# Tuning a minibinder against a nuclear transport factor 2 family protein

The starting design is a 71-residue minibinder that lays two helices across the strands of its target, a nuclear transport factor 2 family protein from Spirosomataceae.

Target sequence: MKALKLLTLALFTAGSLVMLSGSGTVDDKQAVTQAVEKLRKAMIDPEKATLEALVANDLSYGHSSGTIEDKAAFVEALVSGASDFKSIELTDQTVTVVDNTAMVRHKLTGETNNKGVAGQVKLGVLLVWVKQKGDWKLLARQAFKM

Starting design: QPPAANLSPEERRQLRQQLMQMLEFLRERARRRGPSEGAEQIIRAVEQELYDLDFSDYDPEFRERLERLRQ

Backbone model:
């Protein structure tokens, strides 16, 4: 058996090489999906350090009202209970990764208790994530009421 | 997948505002940080979605034809 045949057989399992390259891509999609899940949980049970670790320093967080929060305002609104999610359900989620950026879409429904006032929310959401030092951070979020 | 086709006029207005605000933010950031393939592709995707939304406001039959052509 020649070494070339063994190398050719390994190259004919190029689906494995593509899967390994796709594993890098799949790993990124999985990492973004996990970051979204961590954010979902942190918005229900907010903690300053957790929220700060999940978002980029130049975060732009857009509410369906048209209000835009920066990182400090986003964290304070959740920690103070001015924005208070009792539950968050995410459906119809899509994740597209290109290089070190990702676009996520989903529908968000939930029960809220903003400043102690019970309510409900139903949103279409667009998210942009960026990879920074190996970690996916939320860069931008914009929502509209459904 | 034409999510815009099932939206009320108010929802469509809100979605347009969402896309415009996102696009302005991403473009400004790209000016500051310089180009990247990922940032440019996300910007183009947002631009295309905004274009499709604007067309669907003018002609529902054209919107449906466009959706068929987009594959």
């Amino acid at each position: 058996m020649k070494a070339l045949k063994l190398l050719t057989l390994a190259l004919f399992t190029a689906g494995s090489l593509v899967m390994l390259s796709g594993s890098g891509t799949v790993d990124d999609k999985q990492a973004v999906t996990q970051a979204v899940e961590k954010l979902r949980k942190a918005m229900i049970d907010p903690e300053k350090a957790t929220l700060e670790a999940l978002v980029a320093n130049d975060l732009s967080y857009g509410h369906s009202s048209g209000t835009i929060e920066d990182k400090a305002a986003f964290v304070e609104a959740l920690v103070s209970g001015a924005s208070d999610f009792k539950s968050i359900e995410l459906t119809d989620q899509t994740v597209t990764v290109v290089d070190n950026t990702a676009m996520v879409r989903h529908k968000l429904t939930g029960e809220t208790n903003n400043k102690g006032v019970a309510g409900q929310v139903k949103l279409g959401v667009l998210l942009v994530w960026v990879k920074q030092k190996g970690d996916w951070k939320l860069l931008a979020r914009q929502a509209f009421k459904m | 997948q034409p999510p815009a086709a099932n939206l009320s006029p108010e929802e469509r207005r809100q979605l347009r505002q969402q896309l415009m605000q996102m696009l302005e933010f991403l473009r400004e950031r790209a000016r500051r940080r310089g180009p990247s393939e990922g940032a440019e592709q996300i910007i183009r995707a947002v631009e295309q979605e905004l274009y499709d939304l604007d067309f669907s406001d003018y002609d529902p039959e054209f919107r449906e034809r466009l959706e068929r052509l987009r594959q």

On the binder's first helix, Leu15 and Gln18 rest against target Phe144, while Met22, Phe25 and Leu26 cover a nonpolar patch around target Leu126, Val128, Leu139 and Ala140. Binder Arg29 and Arg32 form salt bridges with target Asp58. On the second helix, Gln41 meets target Val98, Ile42 sits among target Thr101, Met103 and Val128, and Glu49 pairs with target Arg105.

All structures and outcomes here are computational predictions, assessed at the interface, and none is measured.

## 1. Arg29Ile

With Arg29Ile, the design is expected to be a weaker binder. Isoleucine still touches Asp58, in a target loop, but cannot form arginine's salt bridge and no longer reaches target Leu139. The binder also shifts, bringing its Glu37 near the like charge of target Asp99. A short, branched side chain seems to lack the reach this site needs.

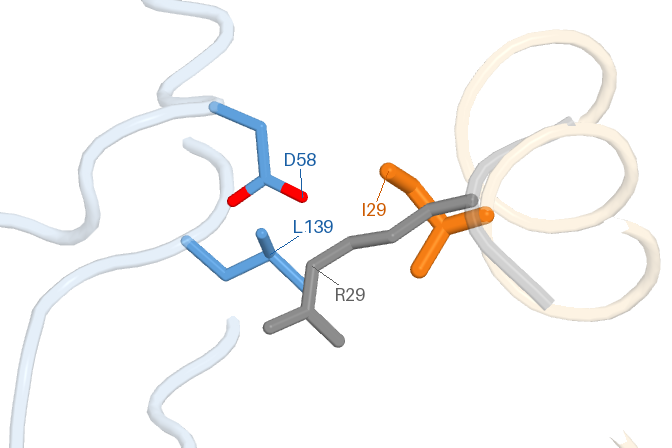
Arg29Ile beside target Asp58 and Leu139, with the old binder laid onto the new pose, the old side chain gray, the new one orange and target residues blue. Only one of the repeated predictions is pictured each time, with dashes for its possible hydrogen bonds; the text goes by what most predictions agree on, which may be fewer bonds.

## 2. Arg29Tyr

Arg29Tyr is expected to give a stronger binder. The salt bridge is lost here too, but in a shifted pose tyrosine stays against both target Asp58 and Leu139. This suggests that spanning those residues matters more than carrying a positive charge. The variant becomes the working design.

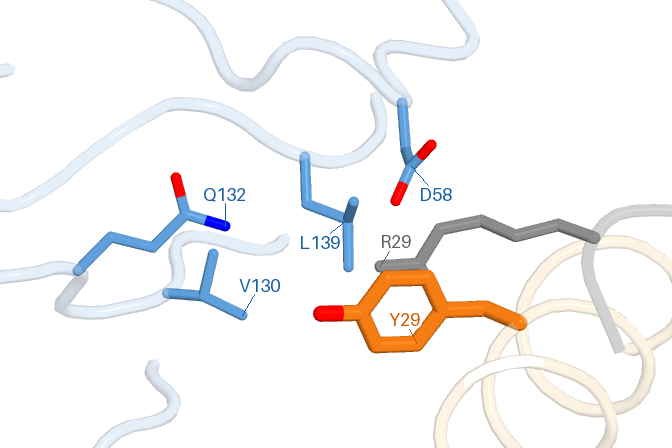
Arg29Tyr with target Asp58, Val130, Gln132 and Leu139.

## 3. Gln1Tyr, Ile42Lys and Glu47Asp

Combining Gln1Tyr, Ile42Lys and Glu47Asp yields what is expected to be a much weaker binder. It cannot be placed reliably on the target. Of the replaced residues, only Ile42 has steady target contacts, so a charged lysine against target Met103 and Val128 is the likeliest cause, though it is not tested alone.

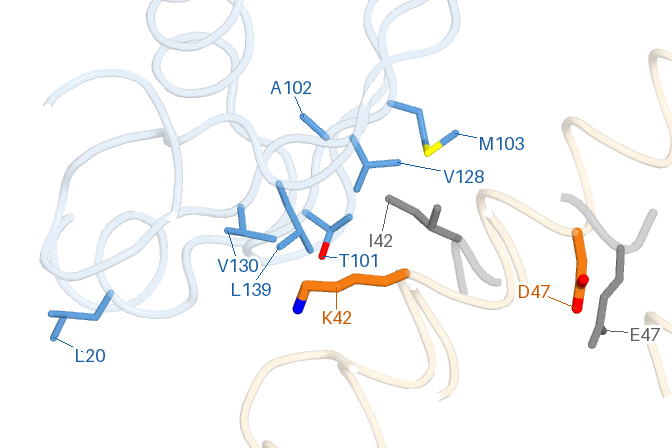
Ile42Lys and Glu47Asp, shown with target Thr101, Met103 and Val128.

## 4. Ile42Ala

A much weaker binder is expected from Ile42Ala. Isoleucine fills the space against target Thr101, Ala102, Met103 and Val128, whereas alanine's methyl group only grazes that surface. The pose shifts, and binder Gln14 and Gln18 lose hydrogen bonds to target Arg105 and the backbone of target Gly124 and Lys145. In this design, Ile42 appears to anchor the second helix.

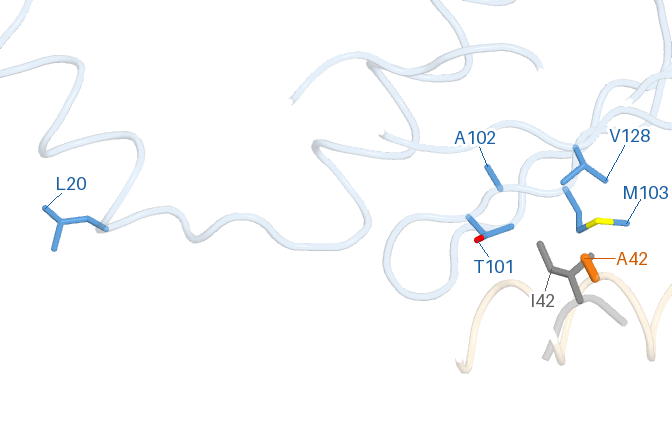
Ile42Ala facing target Thr101, Ala102, Met103 and Val128.

## 5. Tyr29Trp, Ala39Leu and Glu49Ala

The variant carrying Tyr29Trp, Ala39Leu and Glu49Ala is expected to bind about as well as the working design, which is kept. Tryptophan preserves the contacts with target Asp58 and Leu139, and Leu39, like alanine, only brushes target Thr101. Ala49 gives up the salt bridge with target Arg105 as the pose shifts. That bridge may be dispensable, although gains and losses could be cancelling.

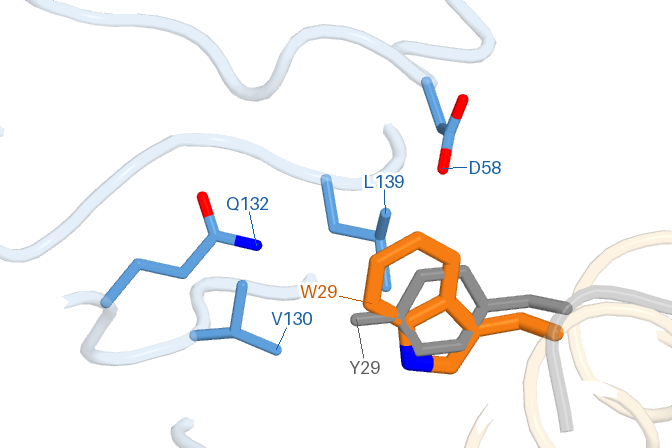
Tyr29Trp near target Asp58, Gln132 and Leu139.

## 6. Gln21Ala, Gln41Pro and Glu49Phe

Together, Gln21Ala, Gln41Pro and Glu49Phe are expected to make a weaker binder. Ala21 drops a contact with target Gln142. Pro41 still meets target Val98, but proline tends to disturb helices. Phe49 trades the salt bridge for contacts with target Arg105, Leu126 and Phe144 in a shifted pose. Any of the mutations could contribute.

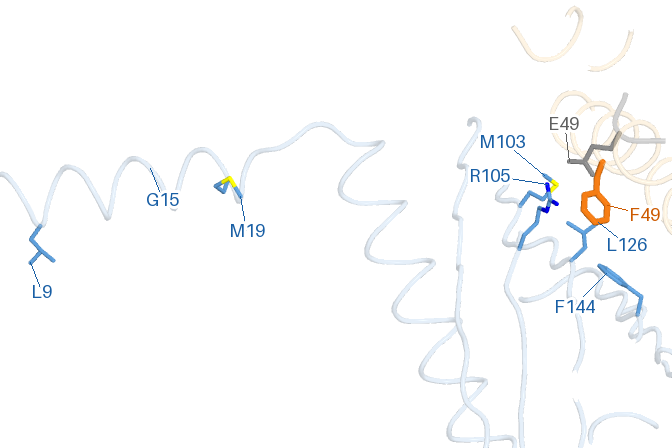
Glu49Phe among target Met103, Arg105, Leu126 and Phe144.

## 7. Glu49Phe

On its own, Glu49Phe is also expected to give a weaker binder. The ring lies against target Arg105 without pairing with its charge, and binder Gln14 and Gln18 lose their hydrogen bonds as the pose moves. Variant 5 loses the same bridge and bonds at no net cost, so the rigid ring itself may fit poorly.

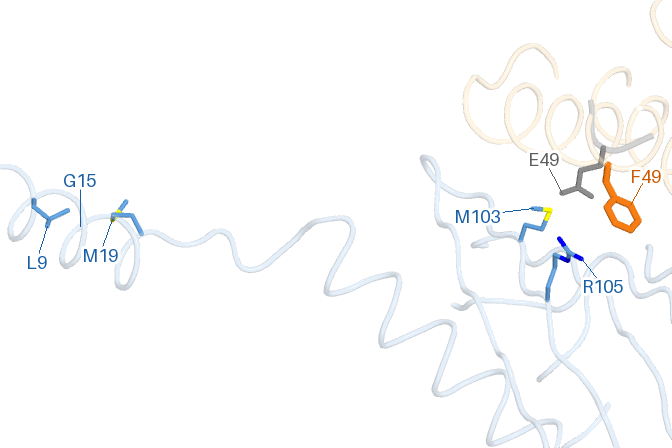
Glu49Phe beside target Met103 and Arg105.

## 8. Ser36Thr, Gln41Trp and Glu49Met

With Ser36Thr, Gln41Trp and Glu49Met, the design is expected to be a stronger binder. Where Gln41 meets only target Val98, tryptophan spreads over target Thr96, Val98, Thr101, Ala102 and Met103. Flexible Met49 exchanges the salt bridge for contact with target Met103, Arg105 and Leu126. Thr36, in the loop between the helices, just skims target Asp99 and Asn100.

The pose shifts, and binder Gln14 and Gln18 move their hydrogen bonds to the backbone of target Ser64. Wider nonpolar coverage of the strands plausibly explains the gain, but no mutation is isolated. All three enter the working design, alongside Tyr29.

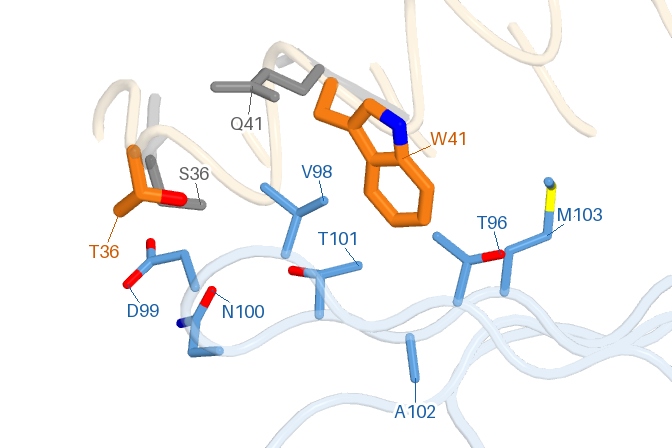
Gln41Trp and Ser36Thr with target Thr96, Val98, Asp99, Asn100 and Met103.

## 9. Arg32Gln

Arg32Gln leaves expected binding about the same and is not carried forward. Glutamine, late in the first helix, loses the salt bridge to target Asp58 and finds no steady partner. Ion pairs at an interface's edge compete with water, which may be why this one adds little.

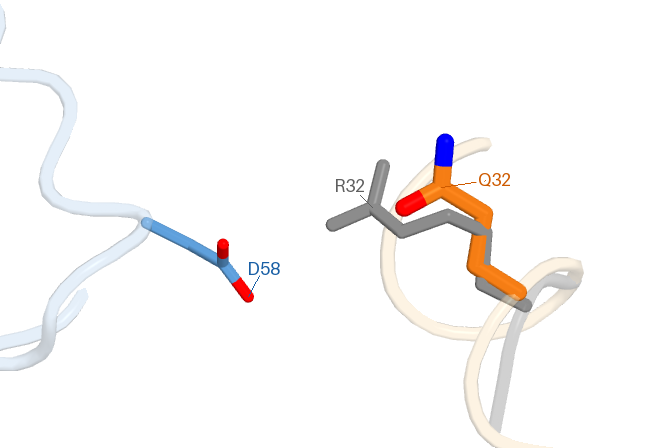
Arg32Gln and target Asp58.

## 10. Thr36Ser, Trp41His and Met49Gln

The combination of Thr36Ser, Trp41His and Met49Gln is expected to be a weaker binder. Ser36 has no steady contact, and the smaller His41 reaches only target Val98. Gln49 hydrogen-bonds to target Arg105 but leaves target Met103 and Leu126. Binder Tyr29 also loses its contact with target Asp58 and a hydrogen bond that it makes to target Gln132 in the working design. The result fits a preference for broad nonpolar contact, without singling out a position.

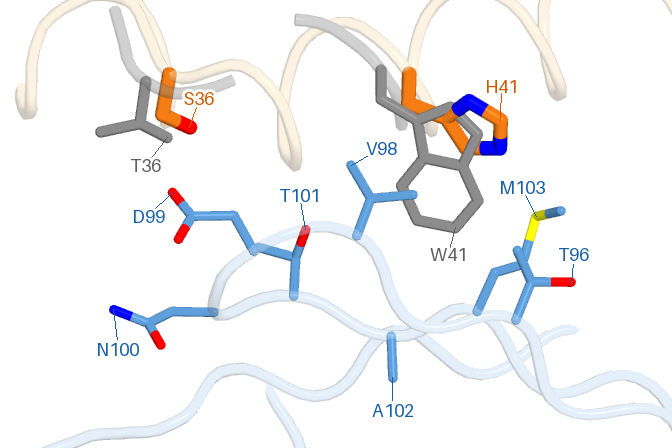
Trp41His and Thr36Ser with target Val98, Asp99, Asn100 and Met103.

## 11. Gln1Met, Arg33His and Ala45Ser

A comparable binder is expected from Gln1Met, Arg33His and Ala45Ser, so the working design stands. The previously free N-terminal residue now meets target Phe144, and His33 swaps a glancing contact with target Gln132 for a hydrogen bond to target Asp58. Ser45, like alanine, hardly reaches target Met103. The added contacts bring no net benefit.

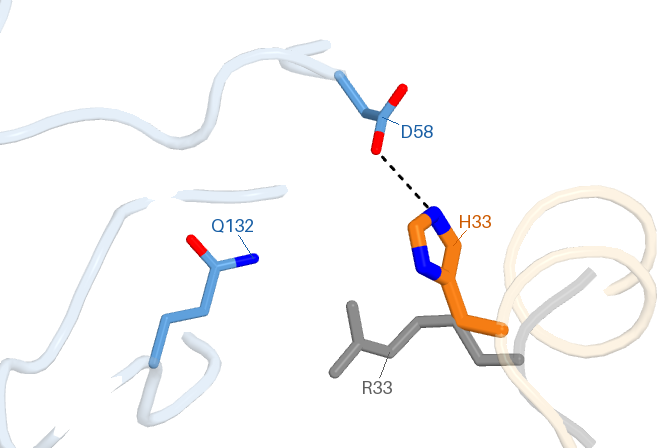
Arg33His with target Asp58 and Gln132.

## 12. Ile42Ala

In the current working design, Ile42Ala is expected to give a binder of about equal strength. Alanine loses target Val128 and only grazes target Thr101 and Met103, yet the large penalty of variant 4 is absent. The mutations from variant 8 probably supply other support, perhaps through Trp41, which covers some of the same residues. The working design keeps Ile42.

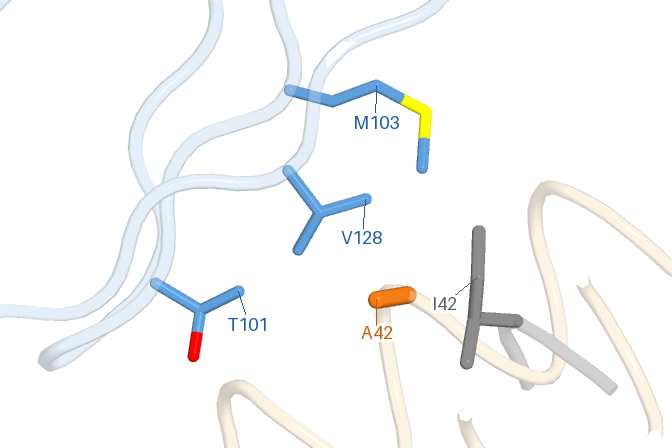
Ile42Ala opposite target Thr101, Met103 and Val128.

## 13. Gln1Met

Gln1Met alone is expected to make neither a stronger nor a weaker binder, and is not adopted. The pose shifts and methionine settles against target Phe144, whereas glutamine has no steady partner. A chain end may be too mobile for such a contact to count for much.

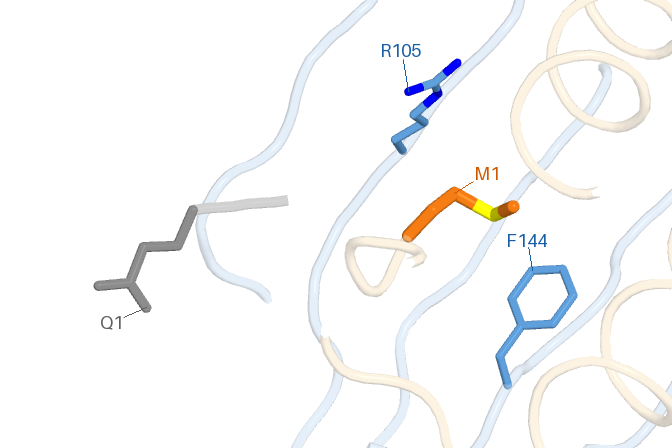
Gln1Met near target Arg105 and Phe144, with the old binder laid onto the new pose.

## 14. Arg32Asn

Expected binding is essentially unchanged by Arg32Asn. Like glutamine in variant 9, asparagine loses the salt bridge with target Asp58 and makes no lasting contact. Arg32 stays, though both results suggest that its charge is optional.

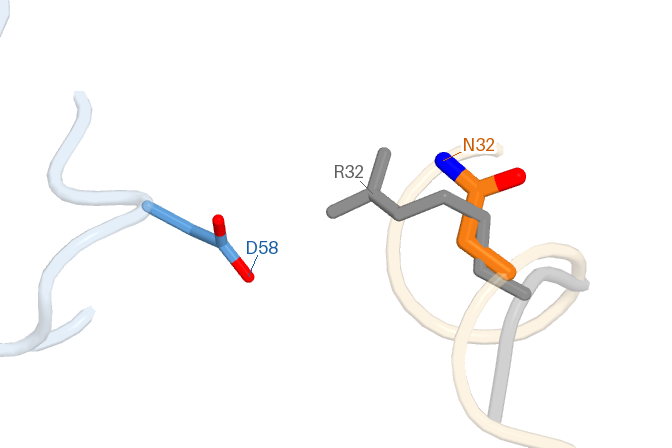
Arg32Asn and target Asp58.

## 15. Thr36Tyr, Trp41Asn and Ile42Phe

The variant with Thr36Tyr, Trp41Asn and Ile42Phe is expected to be a far weaker binder. No dependable pose emerges, so its contacts are unknown. Small, polar asparagine is unlikely to replace tryptophan's coverage, and phenylalanine may crowd the site at target Thr101, Met103 and Val128. The second helix could thus lose both supports at once, though Tyr36 may also contribute.

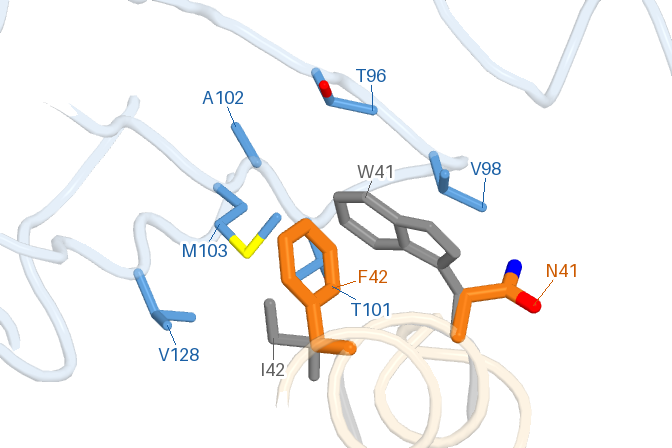
Ile42Phe and Trp41Asn, shown with target Val98, Thr101, Met103 and Val128.

## 16. Met22Leu

Met22Leu is expected to yield a similarly strong binder and is not kept. In the middle of the first helix, leucine retains target Leu126 but loses methionine's contacts with target Ala140, Arg141 and Gln142. The contacts do not explain why this costs so little.

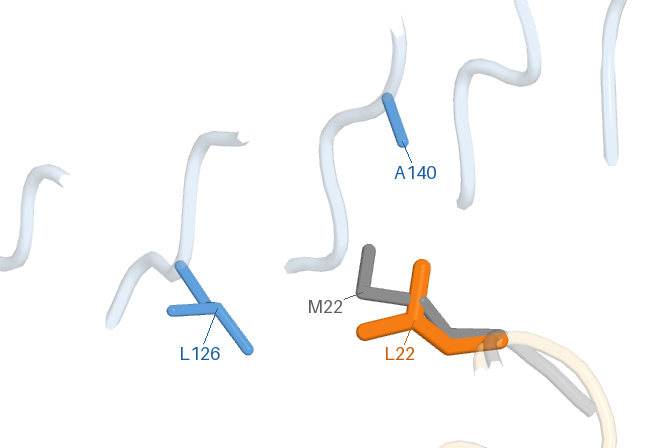
Met22Leu by target Leu126 and Ala140, with the old binder laid onto the new pose.

## 17. Leu26Phe

A weaker binder is expected with Leu26Phe. The ring keeps leucine's contact with target Val128 and extends to target Leu139 and Ala140. However, binder Met22 loses target Ala140 and Arg141, and binder Phe25 loses target Asp58. The extra bulk seems to displace its own neighbors.

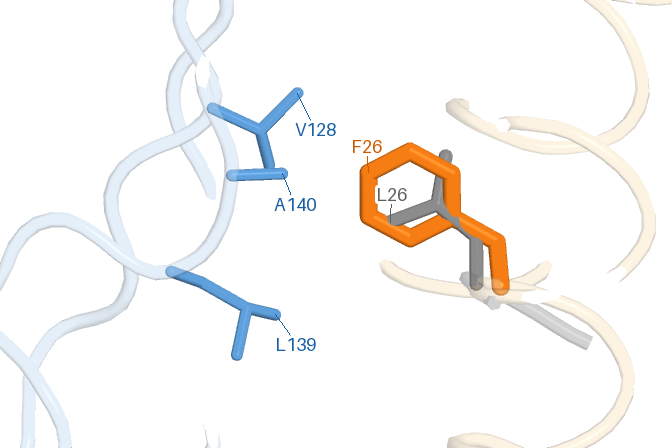
Leu26Phe against target Val128, Leu139 and Ala140.

## 18. Gln18Leu

With Gln18Leu, the variant is expected to bind about as strongly as the working design. Leucine cannot hydrogen-bond through its side chain to the backbone of target Ser64, but it touches that residue and keeps target Gln142 and Phe144. Filling this space may be enough, even with binder Tyr29 losing its bond to target Gln132. Gln18 is retained.

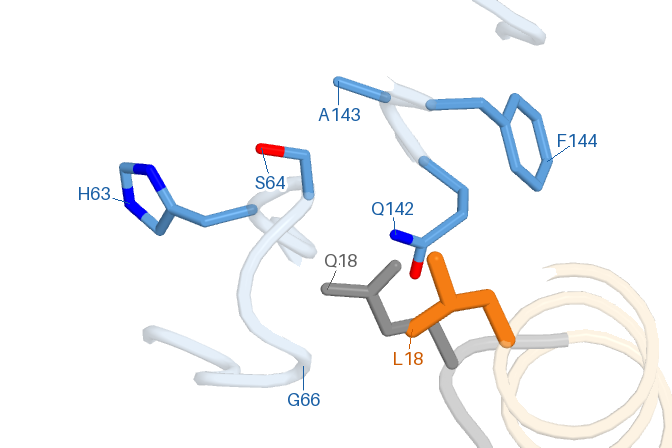
Gln18Leu with target Ser64, Gln142 and Phe144.

## The resulting design

The best design is variant 8, which carries Arg29Tyr, Ser36Thr, Gln41Trp and Glu49Met. It is expected to be a much stronger binder than the starting design, and its interface is predicted with confidence.

Final design: QPPAANLSPEERRQLRQQLMQMLEFLREYARRRGPTEGAEWIIRAVEQMLYDLDFSDYDPEFRERLERLRQ

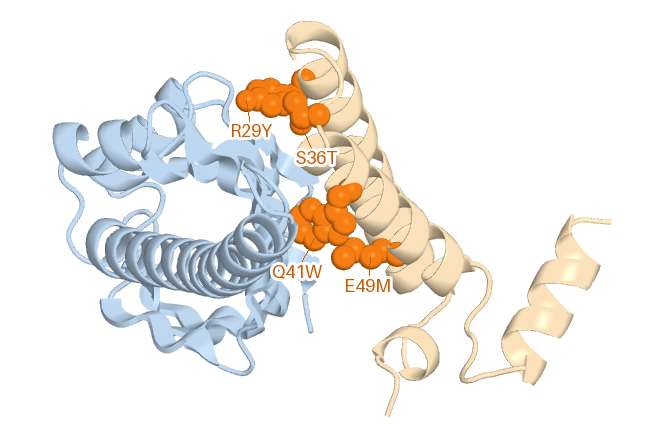
The whole final complex, with the target pale blue, the binder pale orange and side chains that differ from the start as orange spheres.

## What this target wants from a binder

The predictions favor broad, mostly nonpolar coverage of the target's strands. On the first helix, that means methionine or leucine at 22, leucine at 26, and an aromatic residue at 29 that spans target Asp58 and Leu139. Binder Phe25 sits among them but is never varied. On the second helix, the favored combination is Trp41, Ile42 and a flexible, nonpolar Met49, all meeting target Met103. Alanine at 42 is tolerated only with variant 8's mutations in place.

The predictions disfavor isoleucine at 29, phenylalanine at 26 or 49, and combinations that put lysine at 42 or replace Trp41 with a smaller polar residue. They are largely indifferent to the binder's Arg32 salt bridge, its Gln18 hydrogen bond and new contacts at its N-terminus.